Mutating a minibinder against a Flavobacteriaceae thioredoxin family protein

The target is a thioredoxin family protein from Flavobacteriaceae.

Target sequence: MKLLITFLAIILLPFHKITWETNVENALQNIKNTDKTVLLYFSGSDWCKPCIQLKTDVFETALFADYANEKLELVNIDFKRDQSDTSKTIITYNESIAERYNPKGYFPFVVVLDSSGTILKQIDGFKGETADYYIKHYLQ

Starting binder sequence: DYYYRFFERERELLERRFRRLYERFLEEGDPDRAAYAYFFFRIAARRLKRLIEEGRNEEAYEMIRFLFRRLRELA

Backbone model:
Amino acid sequence: MKLLITFLAIILLPFHKITWETNVENALQNIKNTDKTVLLYFSGSDWCKPCIQLKTDVFETALFADYANEKLELVNIDFKRDQSDTSKTIITYNESIAERYNPKGYFPFVVVLDSSGTILKQIDGFKGETADYYIKHYLQ
Amino acid sequence: DYYYRFFERERELLERRFRRLYERFLEEGDPDRAAYAYFFFRIAARRLKRLIEEGRNEEAYEMIRFLFRRLRELA
Repeated sequence: MKLLITFLAIILLPFHKITWETNVENALQNIKNTDKTVLLYFSGSDWCKPCIQLKTDVFETALFADYANEKLELVNIDFKRDQSDTSKTIITYNESIAERYNPKGYFPFVVVLDSSGTILKQIDGFKGETADYYIKHYLQ
Repeated sequence: DYYYRFFERERELLERRFRRLYERFLEEGDPDRAAYAYFFFRIAARRLKRLIEEGRNEEAYEMIRFLFRRLRELA
């Protein structure tokens, strides 16, 4: 029993892993000639409680991972209070992306883009939705 | 010109008011709200500065009104 559960946990963990990029232009290039869209997520990972909740309750779920692996390229633009590990070039880049796609400075804020960088959807905030509801009502 | 100077004066006033709000949240022991006030204004002010520099007066005015409303909401 315990040995079988351990093997299942090891086997299943890679299937839930998703990758977040930090460069929008690369993500837009990666989805060319596909039916995918870019999900652009503006967060404050060390101060924004609803951002952390959105990540935990939606983005870190198996249901979201399955949807994202099929339909999304993921970009996270993160505004950390602790910038000790963040270069000035990255700070300036993140601010330029936010000026373009999140000019009113909402957190959390999610934007869905086509391969040309056209905004398809905008989701302001997080209200404790389930992953299933979030995907079906905001992303599909 | 007159619109540029007017909007820059308003942007400077907003900067001082948001800095004071940031400092108040830190004094109250609420660093998460302080961080929100800081990043919100930093992003929106970057957009406002571009609108002013480009002479997009209606959009600059709307952003200034939005920022003052947001300031009241956060205060």

All structures and outcomes described here are predicted by computation, and none has been measured in an experiment.

1. Mutating Phe66 to Met, in the binder's third helix, makes the modelled interaction weaker. Both side chains rest against target Lys104, and binder Arg70 picks up a contact with target Tyr106, so no lost contact accounts for the result. A flat, rigid ring may support the long lysine side chain better than flexible methionine does. The starting design remains the parent sequence.

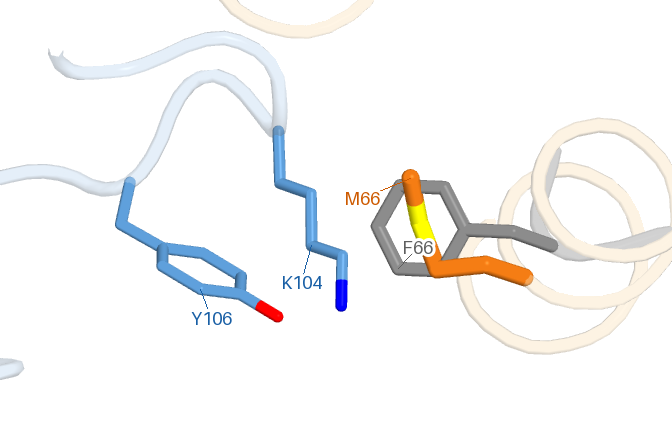
Phe66 to Met near target Lys104 and Tyr106, with the old side chain in gray, the new one in orange and target residues in blue. Only one of the repeated predictions is pictured each time, with dashes for its possible hydrogen bonds; only those that persist from model to model count as bonds in the text.

2. Arg42 to Tyr and Arg46 to Lys, both in the binder's second helix, are together expected to reduce affinity sharply. Tyr42 trades a salt bridge with target Glu95 for a hydrogen bond. Lys46 pairs with Glu95 but gives up the arginine's salt bridge to target Glu99 and its contact with Ser96. Poorer coverage of this acidic patch is a plausible cause, although the mutations cannot be judged separately. Neither is kept.

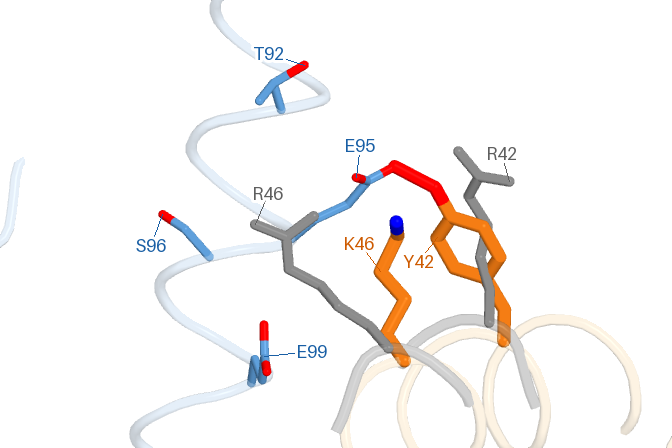
Arg42 to Tyr and Arg46 to Lys, with target Glu95, Ser96 and Glu99.

3. With Tyr36 to Ser and Phe39 to Tyr, also in the second helix, the modelled interaction gets weaker. The small serine still touches target Trp47 but no longer reaches Phe107. Tyr39 forms hydrogen bonds to target Gln83 and the backbone of Lys80, while its contact with target Arg81 passes to binder Ala35. New hydrogen bonds need not be a net gain, since polar groups must shed water to form them. Either mutation could be responsible, and the parent sequence stands.

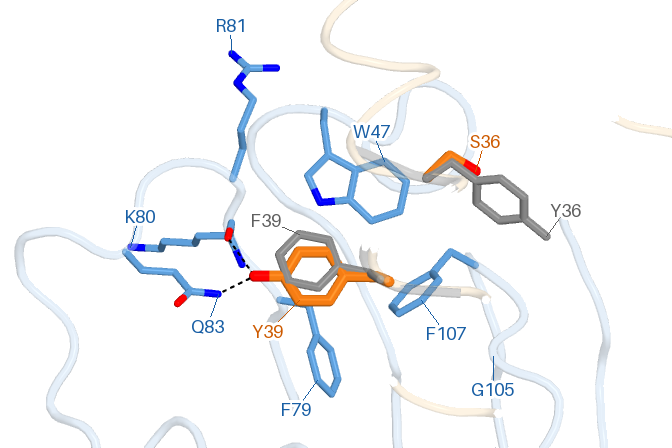
Tyr36 to Ser and Phe39 to Tyr among target Trp47, Phe79, Lys80, Arg81, Gln83 and Phe107.

4. A variant combining Arg42 to Tyr with Ile43 to Val is predicted to bind far more weakly. Tyr42 hydrogen-bonds to target Glu95 and touches Phe79, but cannot form a salt bridge. Valine, a carbon shorter than isoleucine, keeps target Phe79, Gly105 and Phe107 while losing Ala98 and Pro103. An underfilled hydrophobic site may contribute, but Tyr42 is also present in variant 2 and could share the blame. The pair is discarded.

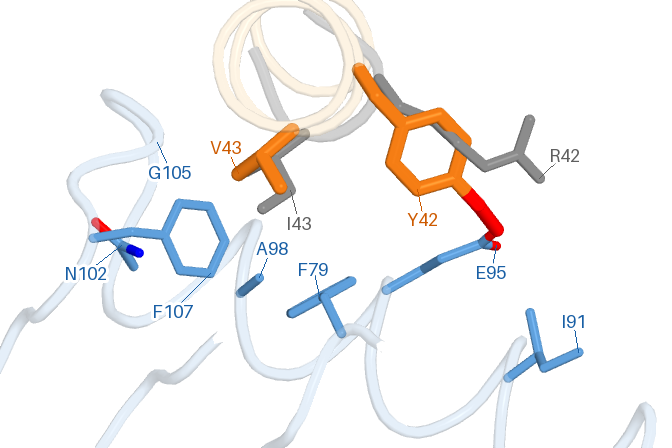
Arg42 to Tyr and Ile43 to Val beside target Phe79, Glu95, Ala98, Gly105 and Phe107.

5. On its own, Phe39 to Met greatly weakens the modelled interaction. The binder's phenylalanine lies among target Trp47, Phe79 and Phe107 and extends to Lys80 and Arg81. Methionine retains the aromatic neighbours but loses the basic ones. This suggests that hydrophobicity alone is insufficient, and that the site suits the breadth and rigidity of a ring. Phe39 stays.

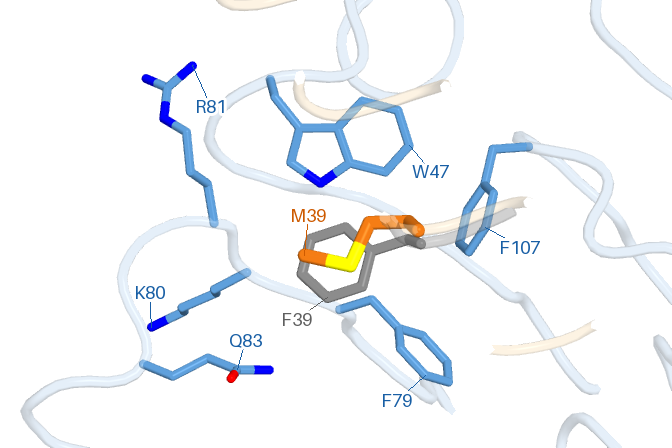
Phe39 to Met with target Trp47, Phe79, Lys80, Arg81 and Phe107.

6. Asp32 to Trp, near the start of the second helix, is expected to reduce affinity substantially. Aspartate lies against target Trp47 and forms a salt bridge with Arg81. The tryptophan spreads across target Asp46, Trp47, Cys48, Lys49 and Ile52, but has no charge to offer Arg81. The wider contact apparently fails to repay the lost ion pair, and the mutation is dropped.

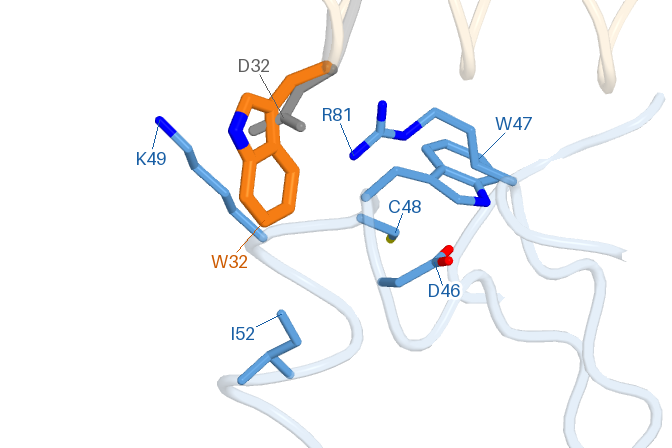
Asp32 to Trp with target Asp46, Trp47, Cys48, Lys49, Ile52 and Arg81.

7. When Arg47 is mutated to Tyr, farther along the same helix, the modelled interaction gets stronger. Both residues contact target Glu99 and Pro103, and the arginine has no salt bridge there to lose. Tyrosine probably gives the proline ring a better nonpolar surface to lie against. Binder Met63 also comes into contact with target Lys104. This variant becomes the parent sequence.

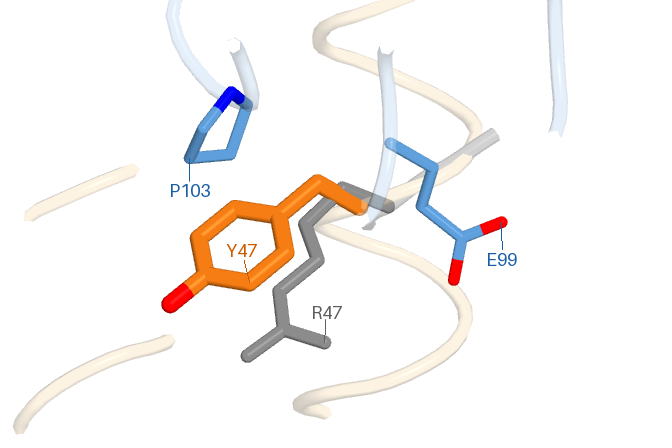
Arg47 to Tyr beside target Glu99 and Pro103.

8. Pairing Asp32 to Ala with Tyr36 to Leu is expected to cause a large loss of affinity. The variant cannot be placed reliably on the target, so its contacts are unknown. In the parent, both positions touch target Trp47, with Asp32 also pairing with Arg81 and Tyr36 reaching Phe107. Removing the charge and the ring together may leave this end of the helix poorly anchored. The parent sequence is retained.

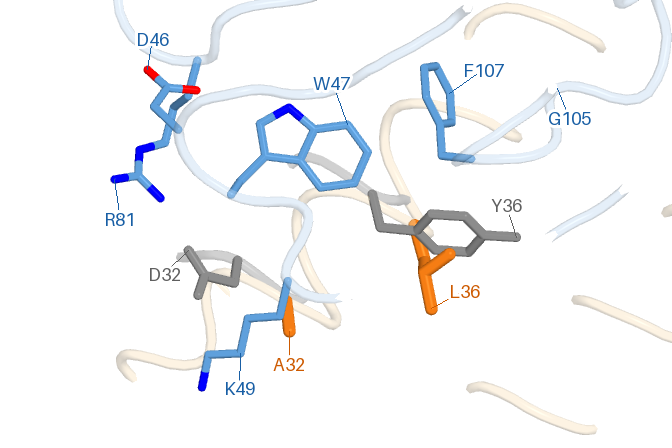
Asp32 to Ala and Tyr36 to Leu, laid onto the parent's pose near target Trp47, Arg81 and Phe107.

9. Arg42 to Gln together with Ala44 to Gly leaves predicted affinity essentially unchanged. Gln42 only grazes target Glu95, position 44 remains at the fringe of target Pro103, and binder Met63 slips away from target Lys104. Unless the glycine compensates, the Arg42 salt bridge is dispensable. Its loss alone is therefore unlikely to explain variants 2 and 4. The parent sequence does not change.

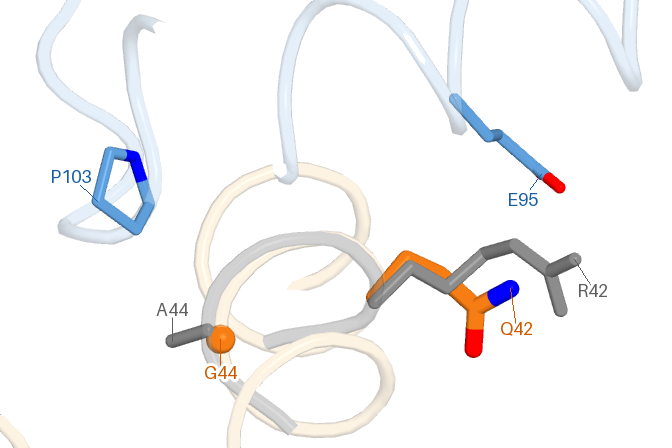
Arg42 to Gln and Ala44 to Gly with target Glu95 and Pro103.

10. The modelled interaction becomes much weaker with Asp32 to Glu and Arg50 to Tyr. No dependable bound arrangement emerges. These positions lie at opposite ends of the binding helix, where the parent forms salt bridges to target Arg81 and Glu99, respectively. Glutamate keeps the negative charge but extends its reach, while tyrosine removes the positive one. Either change could disrupt an ion pair, and neither is carried forward.

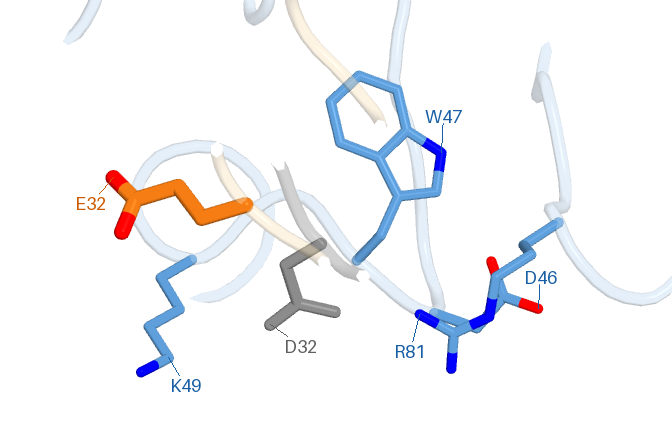
Asp32 to Glu, laid onto the parent's pose near target Asp46, Trp47, Lys49 and Arg81.

11. Mutating Ala44 to Ile is expected to reduce affinity markedly. Alanine scarcely reaches target Pro103, whereas isoleucine presses against Lys104, and binder Phe40 and Met63 both lose their contacts with that lysine. The bulky hydrophobic side chain may fit poorly beside this target loop, although the contact changes alone do not establish the cause. The parent keeps Ala44.

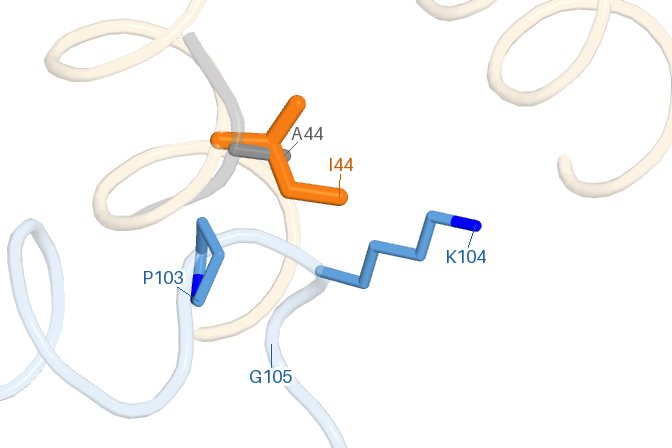
Ala44 to Ile beside target Pro103, Lys104 and Gly105.

12. Combining Phe39 to Met with Ala44 to Gly gives a weaker modelled interaction. As in variant 5, methionine holds target Trp47, Phe79 and Phe107 but lets go of Lys80 and Arg81. Gly44 remains marginal to target Pro103, and binder Arg46 adds a salt bridge to target Glu95. The missing ring is the likelier cause. The drop is smaller than in variant 5, but the parent also differs, so glycine cannot be credited. The variant is set aside.

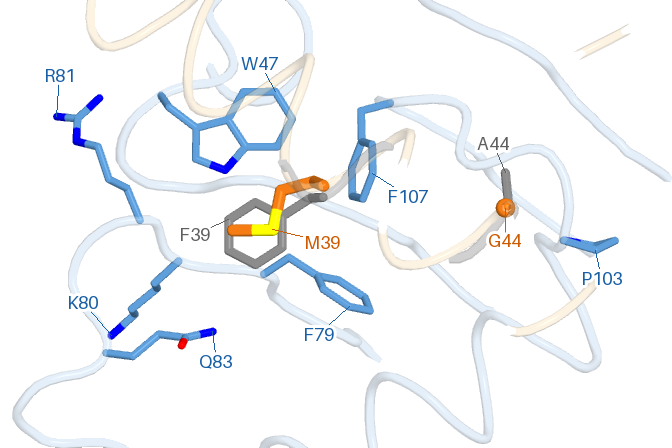
Phe39 to Met and Ala44 to Gly with target Trp47, Phe79, Lys80, Arg81, Pro103 and Phe107.

13. Pro31 to Leu, at the beginning of the second helix, makes little difference to predicted affinity. Leucine lies against target Arg81 just as proline does. This peripheral contact seems to accept either nonpolar shape, and the parent sequence keeps its proline.

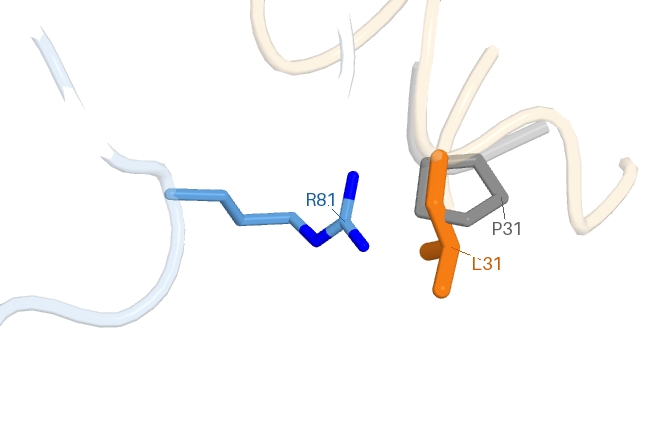
Pro31 to Leu next to target Arg81.

14. A variant carrying Asp32 to Lys and Ala35 to Asn is expected to have far lower affinity. Its position on the target is uncertain. Judging from the parent, lysine would put a positive charge near target Arg81, and asparagine would add polar bulk where alanine sits against target Trp47 and Arg81. Every variant that replaces Asp32 fares much worse, though only the tryptophan variant changes it alone. Both mutations are dropped.

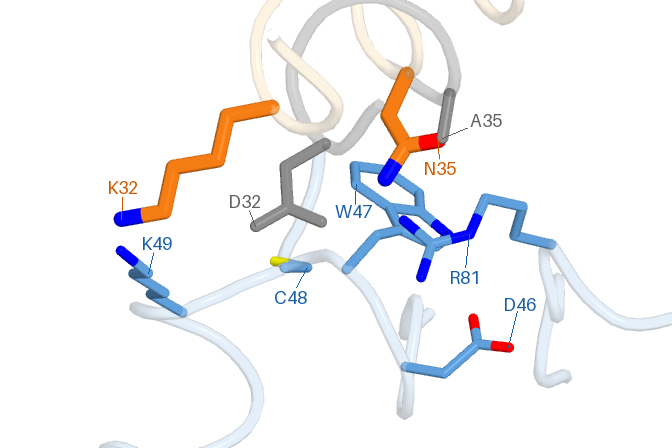
Asp32 to Lys and Ala35 to Asn, laid onto the parent's pose near target Asp46, Trp47, Lys49 and Arg81.

15. With Tyr47 to Val and, in the third helix, Met63 to Leu, the modelled interaction holds about steady. Valine preserves the contacts with target Glu99 and Pro103, while Leu63 loses the methionine's hold on target Lys104. Position 47 thus appears to need a nonpolar surface more than an aromatic ring in particular, and the Met63 contact looks expendable. The parent sequence stays as it is.

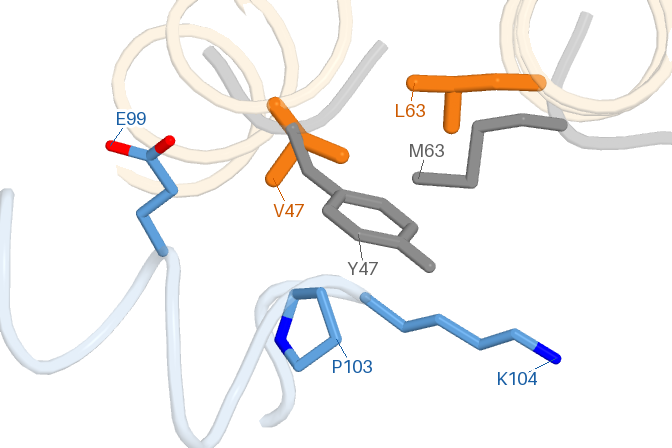
Tyr47 to Val and Met63 to Leu with target Glu99, Pro103 and Lys104.

16. Predicted affinity is about the same after Phe66 to Tyr. The ring stays against target Lys104 and its hydroxyl forms a hydrogen bond to that residue's backbone, but the parent's contact with target Tyr106 disappears. Gain and loss may cancel. Taken with variant 1, this points to a preference for an aromatic residue here. Phe66 is retained.

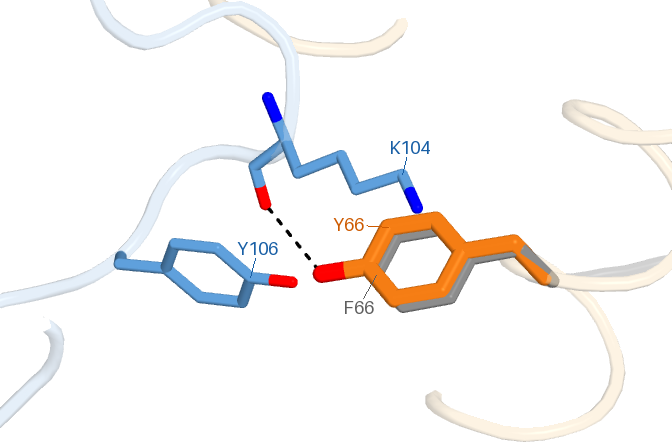
Phe66 to Tyr near target Lys104 and Tyr106.

17. Tyr47 to Gln makes the modelled interaction considerably weaker. Glutamine still touches target Pro103 but loses Glu99, and binder Met63 parts from target Lys104. The latter contact also vanishes in variants 9 and 15 without evident cost, which directs attention to position 47 itself. Tyrosine and valine probably cover this surface better than the flexible, polar glutamine or arginine. Tyr47 stays in the parent sequence.

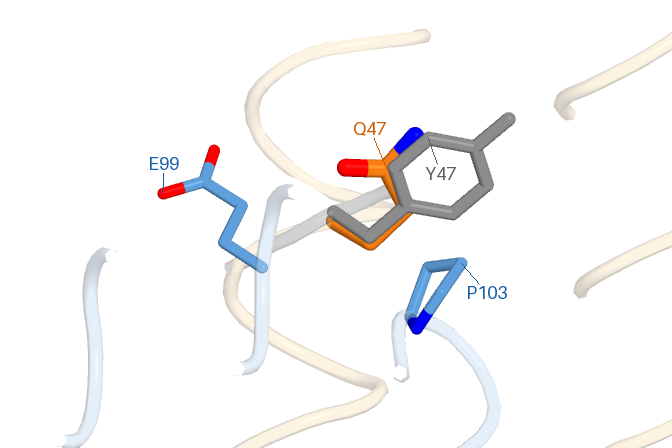
Tyr47 to Gln beside target Glu99 and Pro103.

18. Ile43 to Tyr with Arg46 to Tyr is expected to reduce affinity severely. The prediction does not settle on a trustworthy complex. In the parent, Ile43 nestles among target Phe79, Ala98, Pro103, Gly105 and Phe107, where a tyrosine may be too large. Tyr46, meanwhile, cannot reproduce the arginine's salt bridge to target Glu99. Their separate effects are unknown, and neither is adopted.

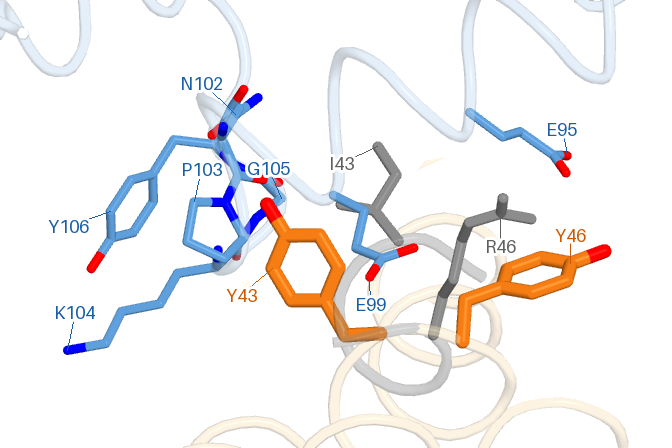
Ile43 to Tyr and Arg46 to Tyr, laid onto the parent's pose near target Glu95, Glu99, Pro103, Gly105 and Phe107.

19. Together, Tyr36 to His and Ala44 to Thr are expected to enhance affinity. His36 keeps a ring against target Trp47 but loses Phe107. Thr44 reaches target Lys104, while binder Phe40 and Met63 lose contact with it. Ile44 causes the same rearrangement with the opposite outcome, so these contacts do not explain the gain. The smaller, more polar threonine may suit the loop better, but neither mutation is tested alone. Both are carried forward.

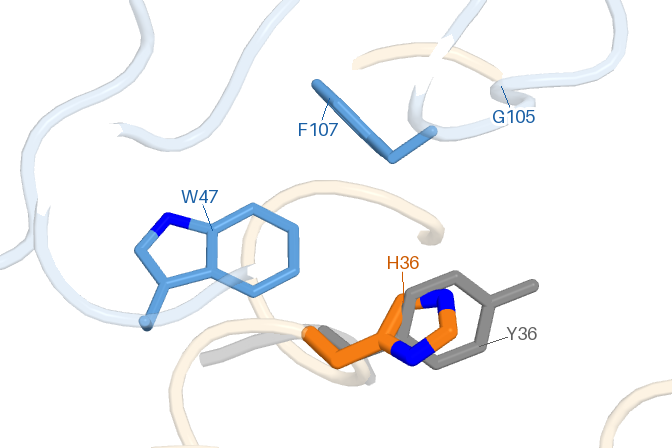
Tyr36 to His with target Trp47, Gly105 and Phe107.

Variant 19 is the best design overall. It differs from the start by Tyr36 to His, Ala44 to Thr and Arg47 to Tyr, and is predicted to bind more strongly, with a confidently modelled interface.

Final binder sequence: DYYYRFFERERELLERRFRRLYERFLEEGDPDRAAHAYFFFRITARYLKRLIEEGRNEEAYEMIRFLFRRLRELA

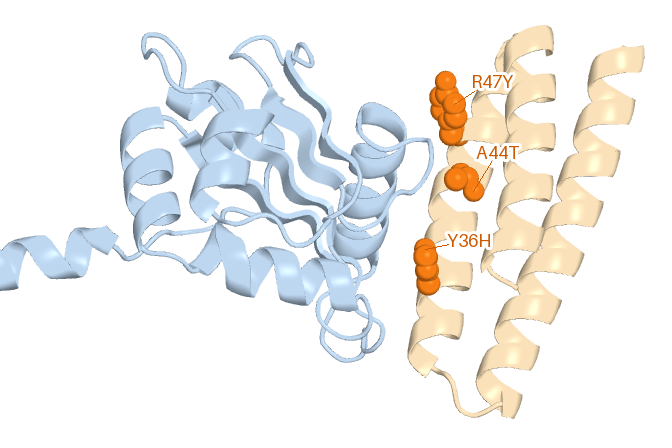
The final complex, with the target in pale blue, the binder in pale orange and the side chains that differ from the start as orange spheres.

For this target, the predictions favor a binding helix with a hydrophobic centre and complementary charges at its ends. At the centre, binder Phe39 lays a ring among target Trp47, Phe79 and Phe107, and Ile43 fills the neighbouring site bounded by target Ala98 and Pro103. At one end, the short, acidic Asp32 pairs with target Arg81. At the other, Arg46 and Arg50 pair with target Glu99. The evidence is firmest for Phe39 and Asp32, since Ile43, Arg46 and Arg50 change only alongside other mutations.

Around this core, the predictions favor a nonpolar surface at binder position 47 against target Pro103, an aromatic ring at 66 against target Lys104, and His36 combined with Thr44. Positions 31, 42 and 63 appear more tolerant. They argue against methionine at 39 or 66, tryptophan at 32, isoleucine at 44 and glutamine at 47, and less directly against tyrosine at 42 or resizing Ile43. Added contacts or hydrogen bonds do not by themselves bring higher predicted affinity, so the central packing and the terminal ion pairs are the features to preserve.